User: How can a nanobody grip a mostly helical surface where positively charged arginines and lysines sit among greasy side chains? The target is a sensor histidine kinase from Streptococcus, possibly just one domain of it.

Target: TEIYYINPSLLIRAIQNILTNALEYADKQNPKIKIRVEQEGKELKIGIWNNGSEFPEEVLNNFGKLFYRMDKARSVKEQHYGIGLSFVCRVAKLHKGRVELRNRDEGAEVLITVKCIKS

Starting nanobody: QVQLVESGGGLVQPRGSLRLSCAASGFTFSNFLLSWYRQAPGKEREMVSTIDDILPEINYSDSVKGRFTISRDNAKNTVYLHMNSLKPEDTAVYYCNAEDSYKGPWGQGTQVTVSS

Structure prediction before any mutation:
């Protein structure tokens, strides 16, 4: 039987990175950000959605690749790709979870799932 | 003040070795993803190697695999790049970077020149 620990400082920093990206790429004239927090059994799911910009298909297809993120983050060709998400993925993996990117409702969503306390 | 300072560059013969260092001041490296990049004249900056404190992961670009080794010393707040079997195409300014957020700091760079 295992007990899962959440490192609160790392999780907070991951959420901050996602929020920073959402704020940066939301619609400049009418920004909207939606945050959802759900617990399903032993999983905590946090979703952050912004309007305005969607993830480019290259980002969705290459999500989590370290070299792609860094290369694209240093070019001015595309928004949202790679910036801060490597850290988010590393925190999710540490907590036996995952990160998912989705384009929906004319916006972009980052969903981080972590394993939390075993009851 | 947050700073990264690279050192250890210089002129070296082909198949020679160099060790680059990057020291941090104003913050500590724990939980940062540490990276080395390089930029040759007329080319875009490219990733060379990364080392992660959160996960036991080390990555290298294909062009340096088997020749370069990245390491970190958290007590000295320093990351290293040990470069072996150097080639003329390794000539570049080498930069370190620390990332835990969108806008992590960069160093000023150190020149590595591999002569023929």

Advisor: It has to accommodate charge and nonpolar surface side by side. All structures and changes in binding here are predictions, not measurements. Numbering runs sequentially along each chain, without an antibody scheme.

Initially, the binder's Asp52, Glu57 and Asp100 form salt bridges with target Arg90, Lys93 and Arg13, respectively. Binder Ile54 and Leu55, in CDR2, rest against target Arg90 and Leu94.

User: What do Ser101→Asp and Gly104→Asn do in the binder's CDR3?

Advisor: They are predicted to boost binding, and become the running best. Ser101 only grazed target Asn17. Asp101 hydrogen-bonds to it and to the target backbone at Ser86, Phe87 and Val88, plausibly because a carboxylate suits exposed helical NH groups. Binder Tyr102 also gains a hydrogen bond to Asn17. Asn104 merely brushes target Gln79, though neither change is tested alone.

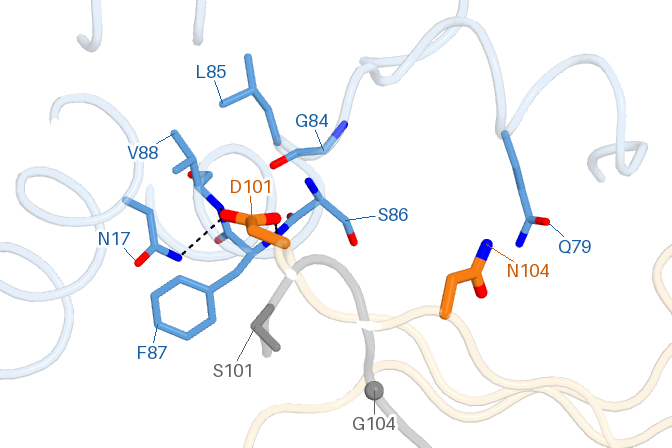
Ser101→Asp and Gly104→Asn near target Asn17, Gln79 and Gly84 to Val88, with old side chains gray, new ones orange and target residues blue. The close-ups each come from a single predicted structure, whose polar contacts are dashed; some don't hold up in repeat predictions, and the text doesn't count them.

User: From there, what about Asp52→Gly with Asn104→His?

Advisor: This step ranks far worse, with no reliable placement of the binder. Glycine cannot keep Asp52's salt bridge to target Arg90, which seems a likelier cost than altering the peripheral Asn104.

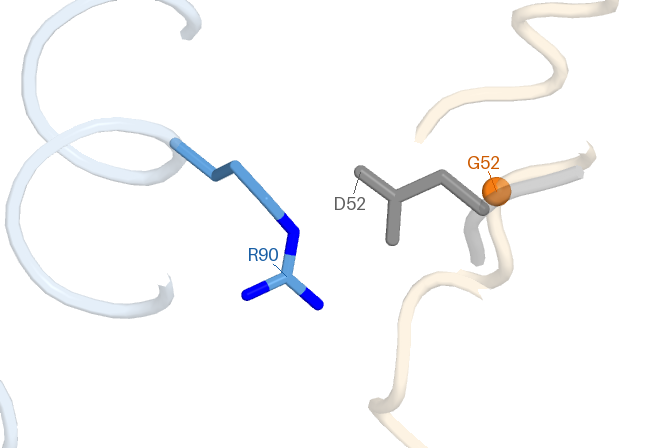
Asp52→Gly overlaid on the earlier pose, beside target Arg90.

User: And Leu55→Gln with Asp101→Gln?

Advisor: Predicted affinity is far lower, and the pose is uncertain. Leu55 lay against target Arg90, Lys93 and Leu94, while Asp101 bonded to backbone. Glutamine removes nonpolar surface from one and charge from the other, so either could matter.

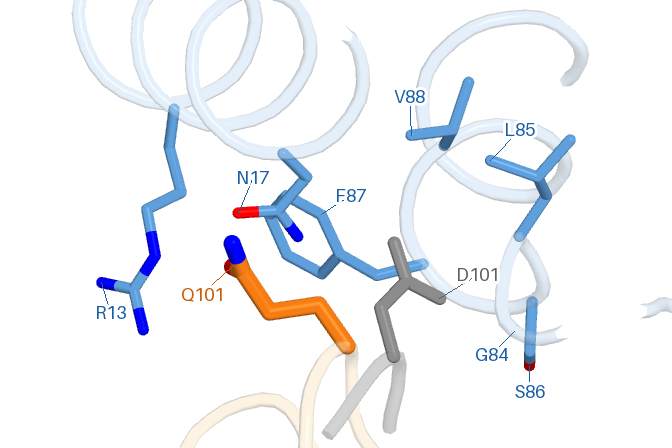
Asp101→Gln overlaid on the earlier pose, near target Asn17 and Gly84 to Val88.

User: What about Asn31→Asp and Phe32→Tyr in CDR1, plus Asp101→Leu?

Advisor: The modelled interaction gets weaker. The binder shifts, and Leu101, whose side chain cannot hydrogen-bond, settles against target Phe63, Leu66 and Leu85. Asp31 gains a salt bridge to target Arg13, and Tyr32 stays marginal. These contacts apparently fail to repay the lost bonds of Asp101 and Tyr102.

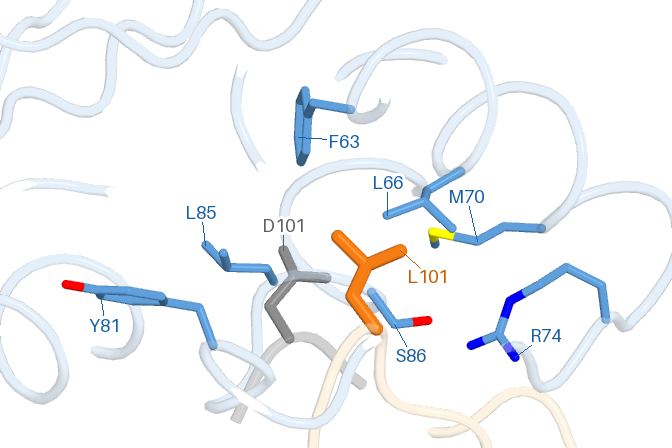
Asp101→Leu near target Phe63, Leu66 and Leu85, with the old binder overlaid on the new pose.

User: How do Ile54→Val, Glu57→Ala and Glu99→Pro fare?

Advisor: The variant is expected to be a much weaker binder, and has no dependable pose. Valine shortens a side chain that touched target Phe87, Arg90 and Leu94. Proline removes Glu99's salt bridge to target Arg74 and constrains the loop. Glu57 was by now only skimming target Lys93.

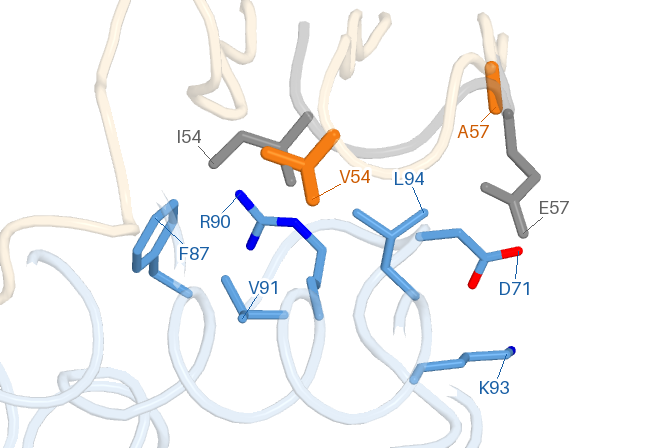
Ile54→Val and Glu57→Ala near target Phe87, Arg90, Lys93 and Leu94.

User: What happens with Glu99→His and Tyr102→Ser?

Advisor: The design ranks worse. In a shifted pose, His99 gives up the bridge to target Arg74 and just grazes Met70. Ser102 makes no lasting contact, whereas tyrosine reached target Asn17 and Thr20. Binder Asn31 and Asp52 also lose packing, so the cost may be spread out.

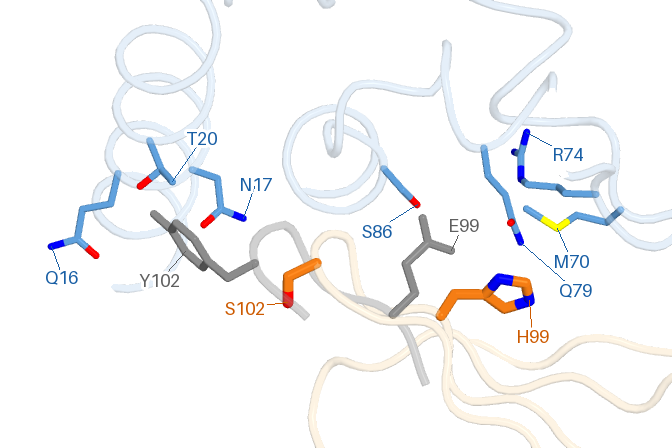
Glu99→His and Tyr102→Ser near target Asn17, Thr20, Met70 and Arg74.

User: And Asn31→Phe, Asp52→Tyr, Asn59→Lys and Glu99→Ser?

Advisor: Together they are predicted to diminish binding sharply, leaving the pose unresolved. Asn31 lay against target Phe87, and Asn59 had no stable partner. Losing the acids that paired with target Arg90 and Arg74 while adding a lysine probably suits this positive surface poorly.

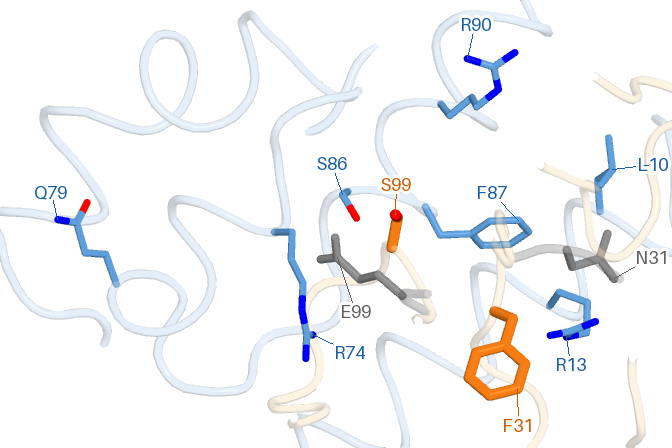
Glu99→Ser and Asn31→Phe near target Arg74, Ser86, Phe87 and Arg90.

User: What of Leu33→Thr, Asp101→Arg and Asn104→Ile?

Advisor: Predicted affinity is much lower, with no trustworthy pose. Arginine puts a long cation where Asp101 accepted hydrogen bonds from the target backbone, a plausible mismatch. Threonine also shrinks the side chain that leaned on target Arg90, while Asn104 had little contact to lose.

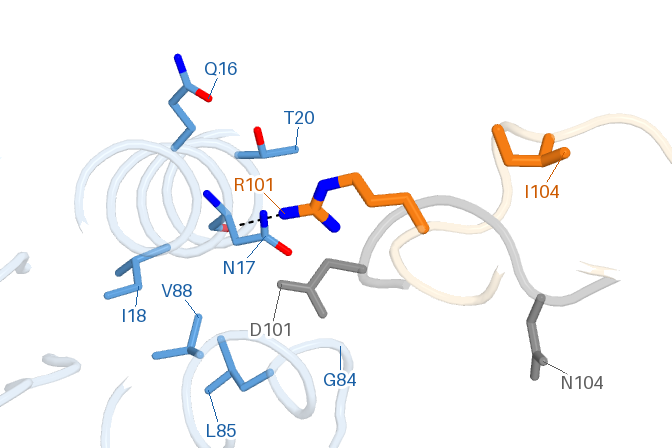
Asp101→Arg and Asn104→Ile near target Asn17, Gly84, Leu85 and Val88.

User: Suppose the changes are Phe32→Trp, Ile54→Asn, Asn59→Ser and Tyr102→Leu?

Advisor: That ranks far worse, and no clear pose emerges. Asn54 brings a polar amide to the greasy patch at target Phe87 and Leu94, and Leu102 lacks a hydroxyl for target Asn17. Binder positions 32 and 59 had little or no contact, making them less obvious causes.

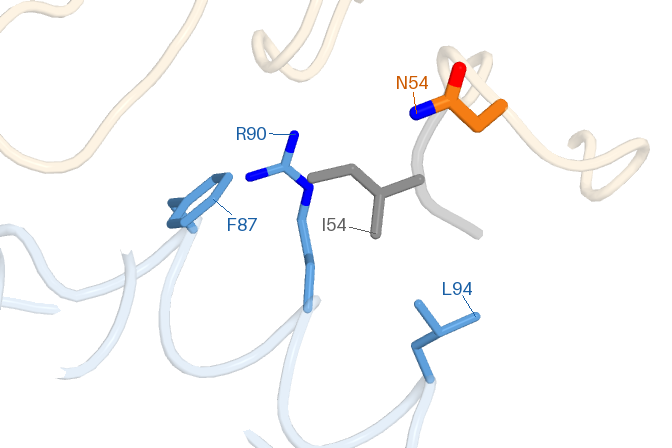
Ile54→Asn overlaid on the earlier pose, near target Phe87, Arg90 and Leu94.

User: How about Phe32→Leu, Leu33→Thr, Asn59→Gly and Asp101→Glu?

Advisor: The modelled interaction gets weaker. As the binder shifts, Glu101 keeps a hydrogen bond to target Asn17 and bridges to Arg13, but the backbone bonds disappear. Thr33 hydrogen-bonds to target Arg90, Leu32 and Gly59 add little, and binder Tyr102 leaves Asn17. The losses seem to outweigh the gains in this combination.

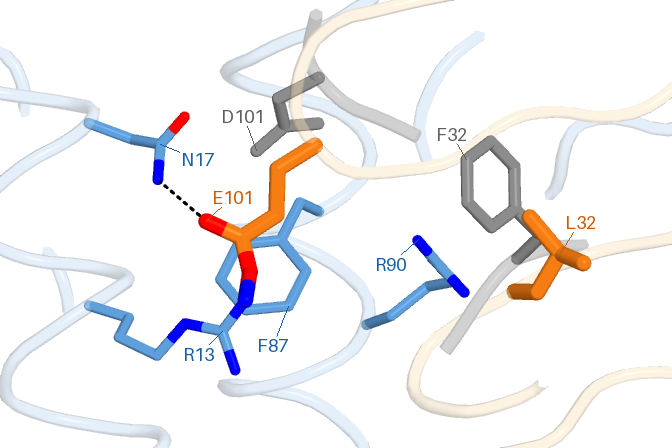
Asp101→Glu and Phe32→Leu near target Arg13, Asn17, Phe87 and Arg90, with the old binder overlaid on the new pose.

User: And Leu33→Ser, Leu55→Tyr and Tyr102→Arg?

Advisor: This is expected to be a far weaker binder, with no settled pose. Both leucines touched target Arg90, and serine may be too small and tyrosine too bulky to substitute. Tyr102's ring also leaves target Asn17 and Thr20, but the effects cannot be separated.

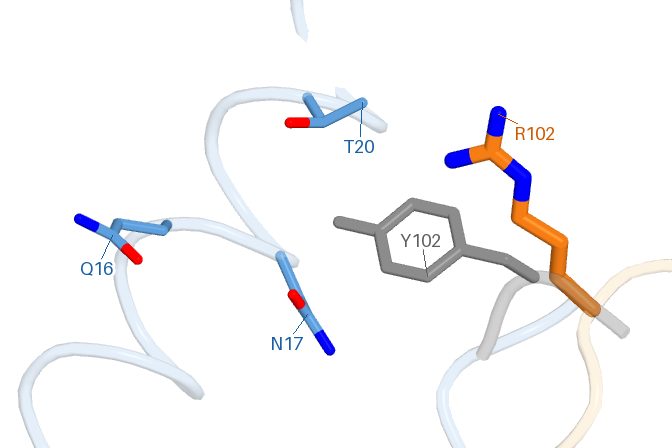
Tyr102→Arg overlaid on the earlier pose, near target Gln16, Asn17 and Thr20.

User: What do Phe32→Arg, Leu33→Tyr and Tyr102→Phe do?

Advisor: They are predicted to diminish binding greatly, and the binder's placement is doubtful. Positions 32 and 33 lay beside target Arg90, so added positive charge and bulk may be unwelcome. Phe102 keeps the ring but lacks a hydroxyl for target Asn17.

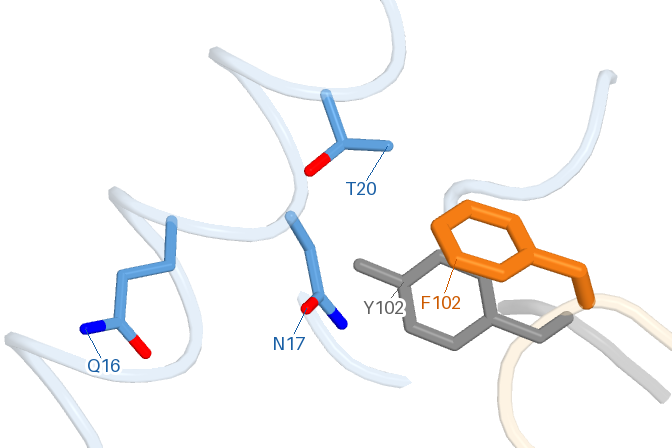
Tyr102→Phe overlaid on the earlier pose, near target Gln16, Asn17 and Thr20.

User: What about Phe29→Ile, Asp52→Glu and Asp101→Phe?

Advisor: The step ranks far worse, without a credible pose. Phenylalanine cannot reproduce Asp101's hydrogen bonds. Glu52 keeps the charge, though its extra length might misalign the bridge to target Arg90. Phe29 had no consistent target contact.

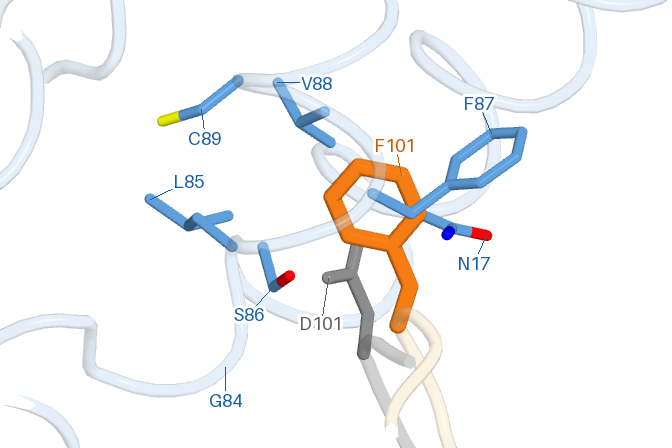
Asp101→Phe overlaid on the earlier pose, near target Asn17 and Gly84 to Cys89.

User: And Phe29→Leu, Tyr102→Arg and Lys103→Ile?

Advisor: Predicted affinity is higher, making this the running best. The pose shifts: binder Asp101 gains a salt bridge to target Arg13, and Glu99 meets target Ile83, which Ile103 also brushes. Leu29 stays out of contact. Yet Arg102 trades the bond to target Asn17 for a place near like-charged Arg13, and some packing against target Phe87 and Arg90 is lost. The contacts do not fully explain the gain.

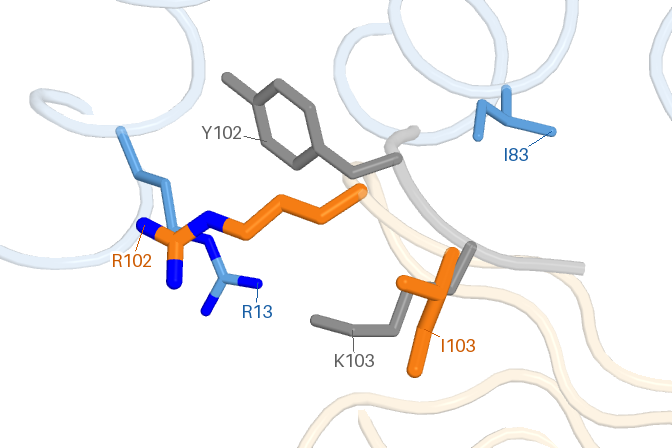
Tyr102→Arg and Lys103→Ile near target Arg13 and Ile83, with the old binder overlaid on the new pose.

User: On that design, what do Pro56→Asp, Ile58→Thr, Glu99→Gln and Asp101→Glu do?

Advisor: The modelled interaction gets stronger, and all four carry into the running best. Glu101 retains the bridge to target Arg13 and contact with Asn17 and Phe87, though not the Asn17 hydrogen bond. Gln99 stays on target Ile83 but loses its links to Arg74, Ser86 and Arg90. Binder Asp52 regains packing against Arg90. Asp56 and Thr58 have no steady partners and may act through loop shape, so the source of the gain is unclear.

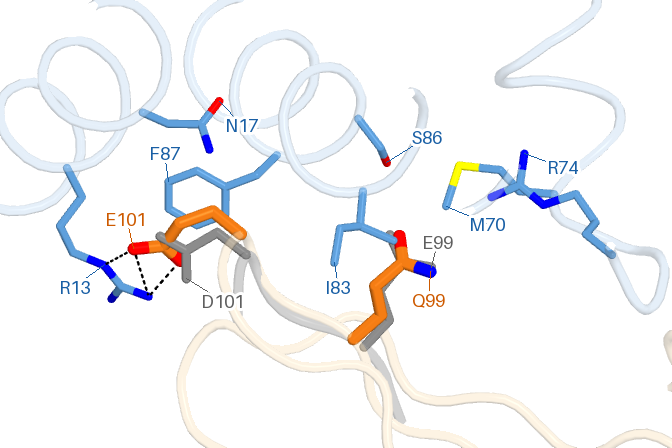
Asp101→Glu and Glu99→Gln near target Arg13, Asn17, Arg74, Ile83 and Phe87.

User: How do Asn31→Asp, Leu33→Lys, Gln99→Asp and Asn104→Leu compare?

Advisor: They rank far worse, with no reliable pose. Lys33 adds positive charge near target Arg90, and the other changes disturb contacts with target Leu10 (from Asn31) and Ile83 (from Gln99 and Asn104). Extra acids are evidently no guarantee, even on this surface.

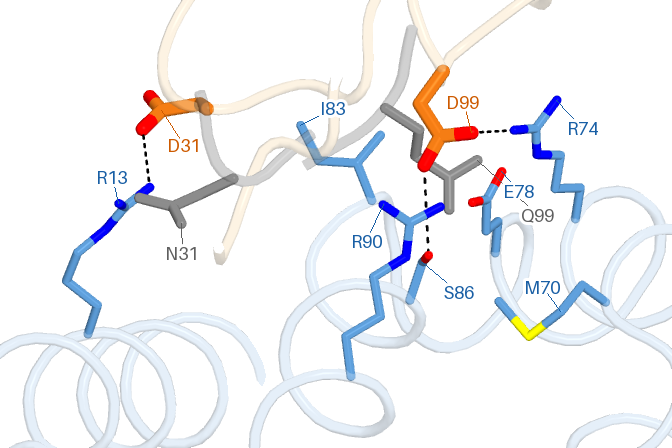
Gln99→Asp and Asn31→Asp near target Arg13, Arg74, Ile83 and Arg90.

User: And Phe32→Leu, Ile54→Ser and Glu101→Asp?

Advisor: Predicted affinity is far lower, and the pose is undetermined. Serine strips away the nonpolar bulk that touched target Leu10, Phe87, Arg90 and Leu94. That seems the likeliest cause, since Phe32 was marginal and Asp101 reached target Arg13 in an earlier design.

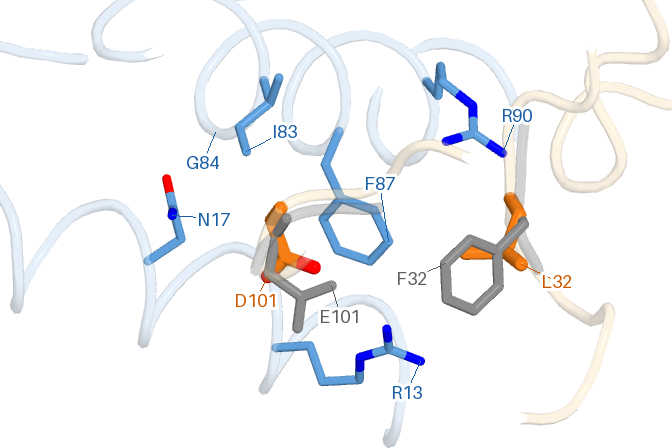
Glu101→Asp and Phe32→Leu overlaid on the earlier pose, near target Arg13, Asn17, Phe87 and Arg90.

User: What about Asp52→Ser with Gln99→Phe?

Advisor: The variant is expected to be a much weaker binder, and lacks a convincing pose. Serine forfeits the salt bridge to target Arg90, while phenylalanine may crowd the spot where Gln99 met target Ile83.

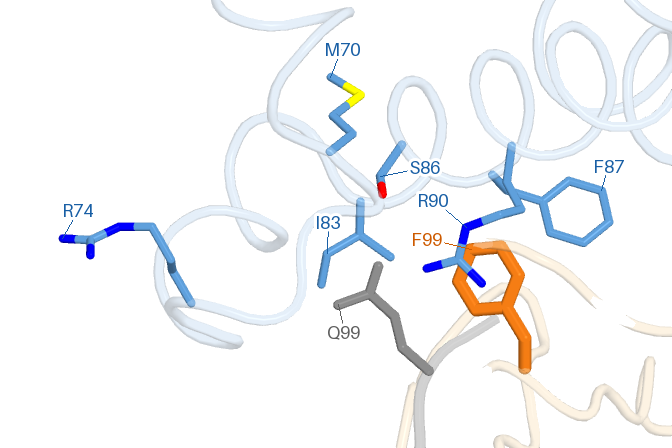
Gln99→Phe near target Met70, Arg74, Ile83 and Ser86.

User: Which design is best overall?

Advisor: The one carrying Phe29→Leu, Pro56→Asp, Ile58→Thr, Glu99→Gln, Ser101→Glu, Tyr102→Arg, Lys103→Ile and Gly104→Asn. It ranks far better than the start, with moderate confidence in its predicted interface.

Its sequence: QVQLVESGGGLVQPRGSLRLSCAASGFTLSNFLLSWYRQAPGKEREMVSTIDDILDETNYSDSVKGRFTISRDNAKNTVYLHMNSLKPEDTAVYYCNAQDERINPWGQGTQVTVSS

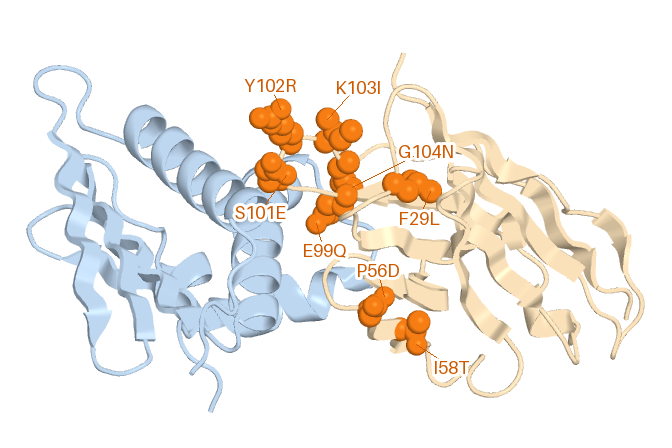
The whole final complex, with the target pale blue, the binder pale orange and side chains that differ from the start as orange spheres.

User: So what does this target want from a binder?

Advisor: The predictions favor well-placed acids around a nonpolar core. Binder Asp52 pairs with target Arg90, Glu57 with Lys93, and Asp100 and Glu101 with Arg13. At binder position 101, aspartate or glutamate can serve, depending on the surrounding changes. Aliphatic Ile54 and Leu55 together cover target Leu10, Phe87, Leu94 and the stems of Arg90 and Lys93. At the edges, the binder's neutral amides Gln99 and Asn104 rest on target Ile83, Asn31 touches Leu10, and framework Tyr37 hydrogen-bonds to the backbone of target Met70.

The predictions disfavor replacing binder Asp52, Ile54 or Leu55, giving up the acid at 101, or adding positive charge at 32 or 33, beside target Arg90. Because every step combines changes, these preferences remain inferences.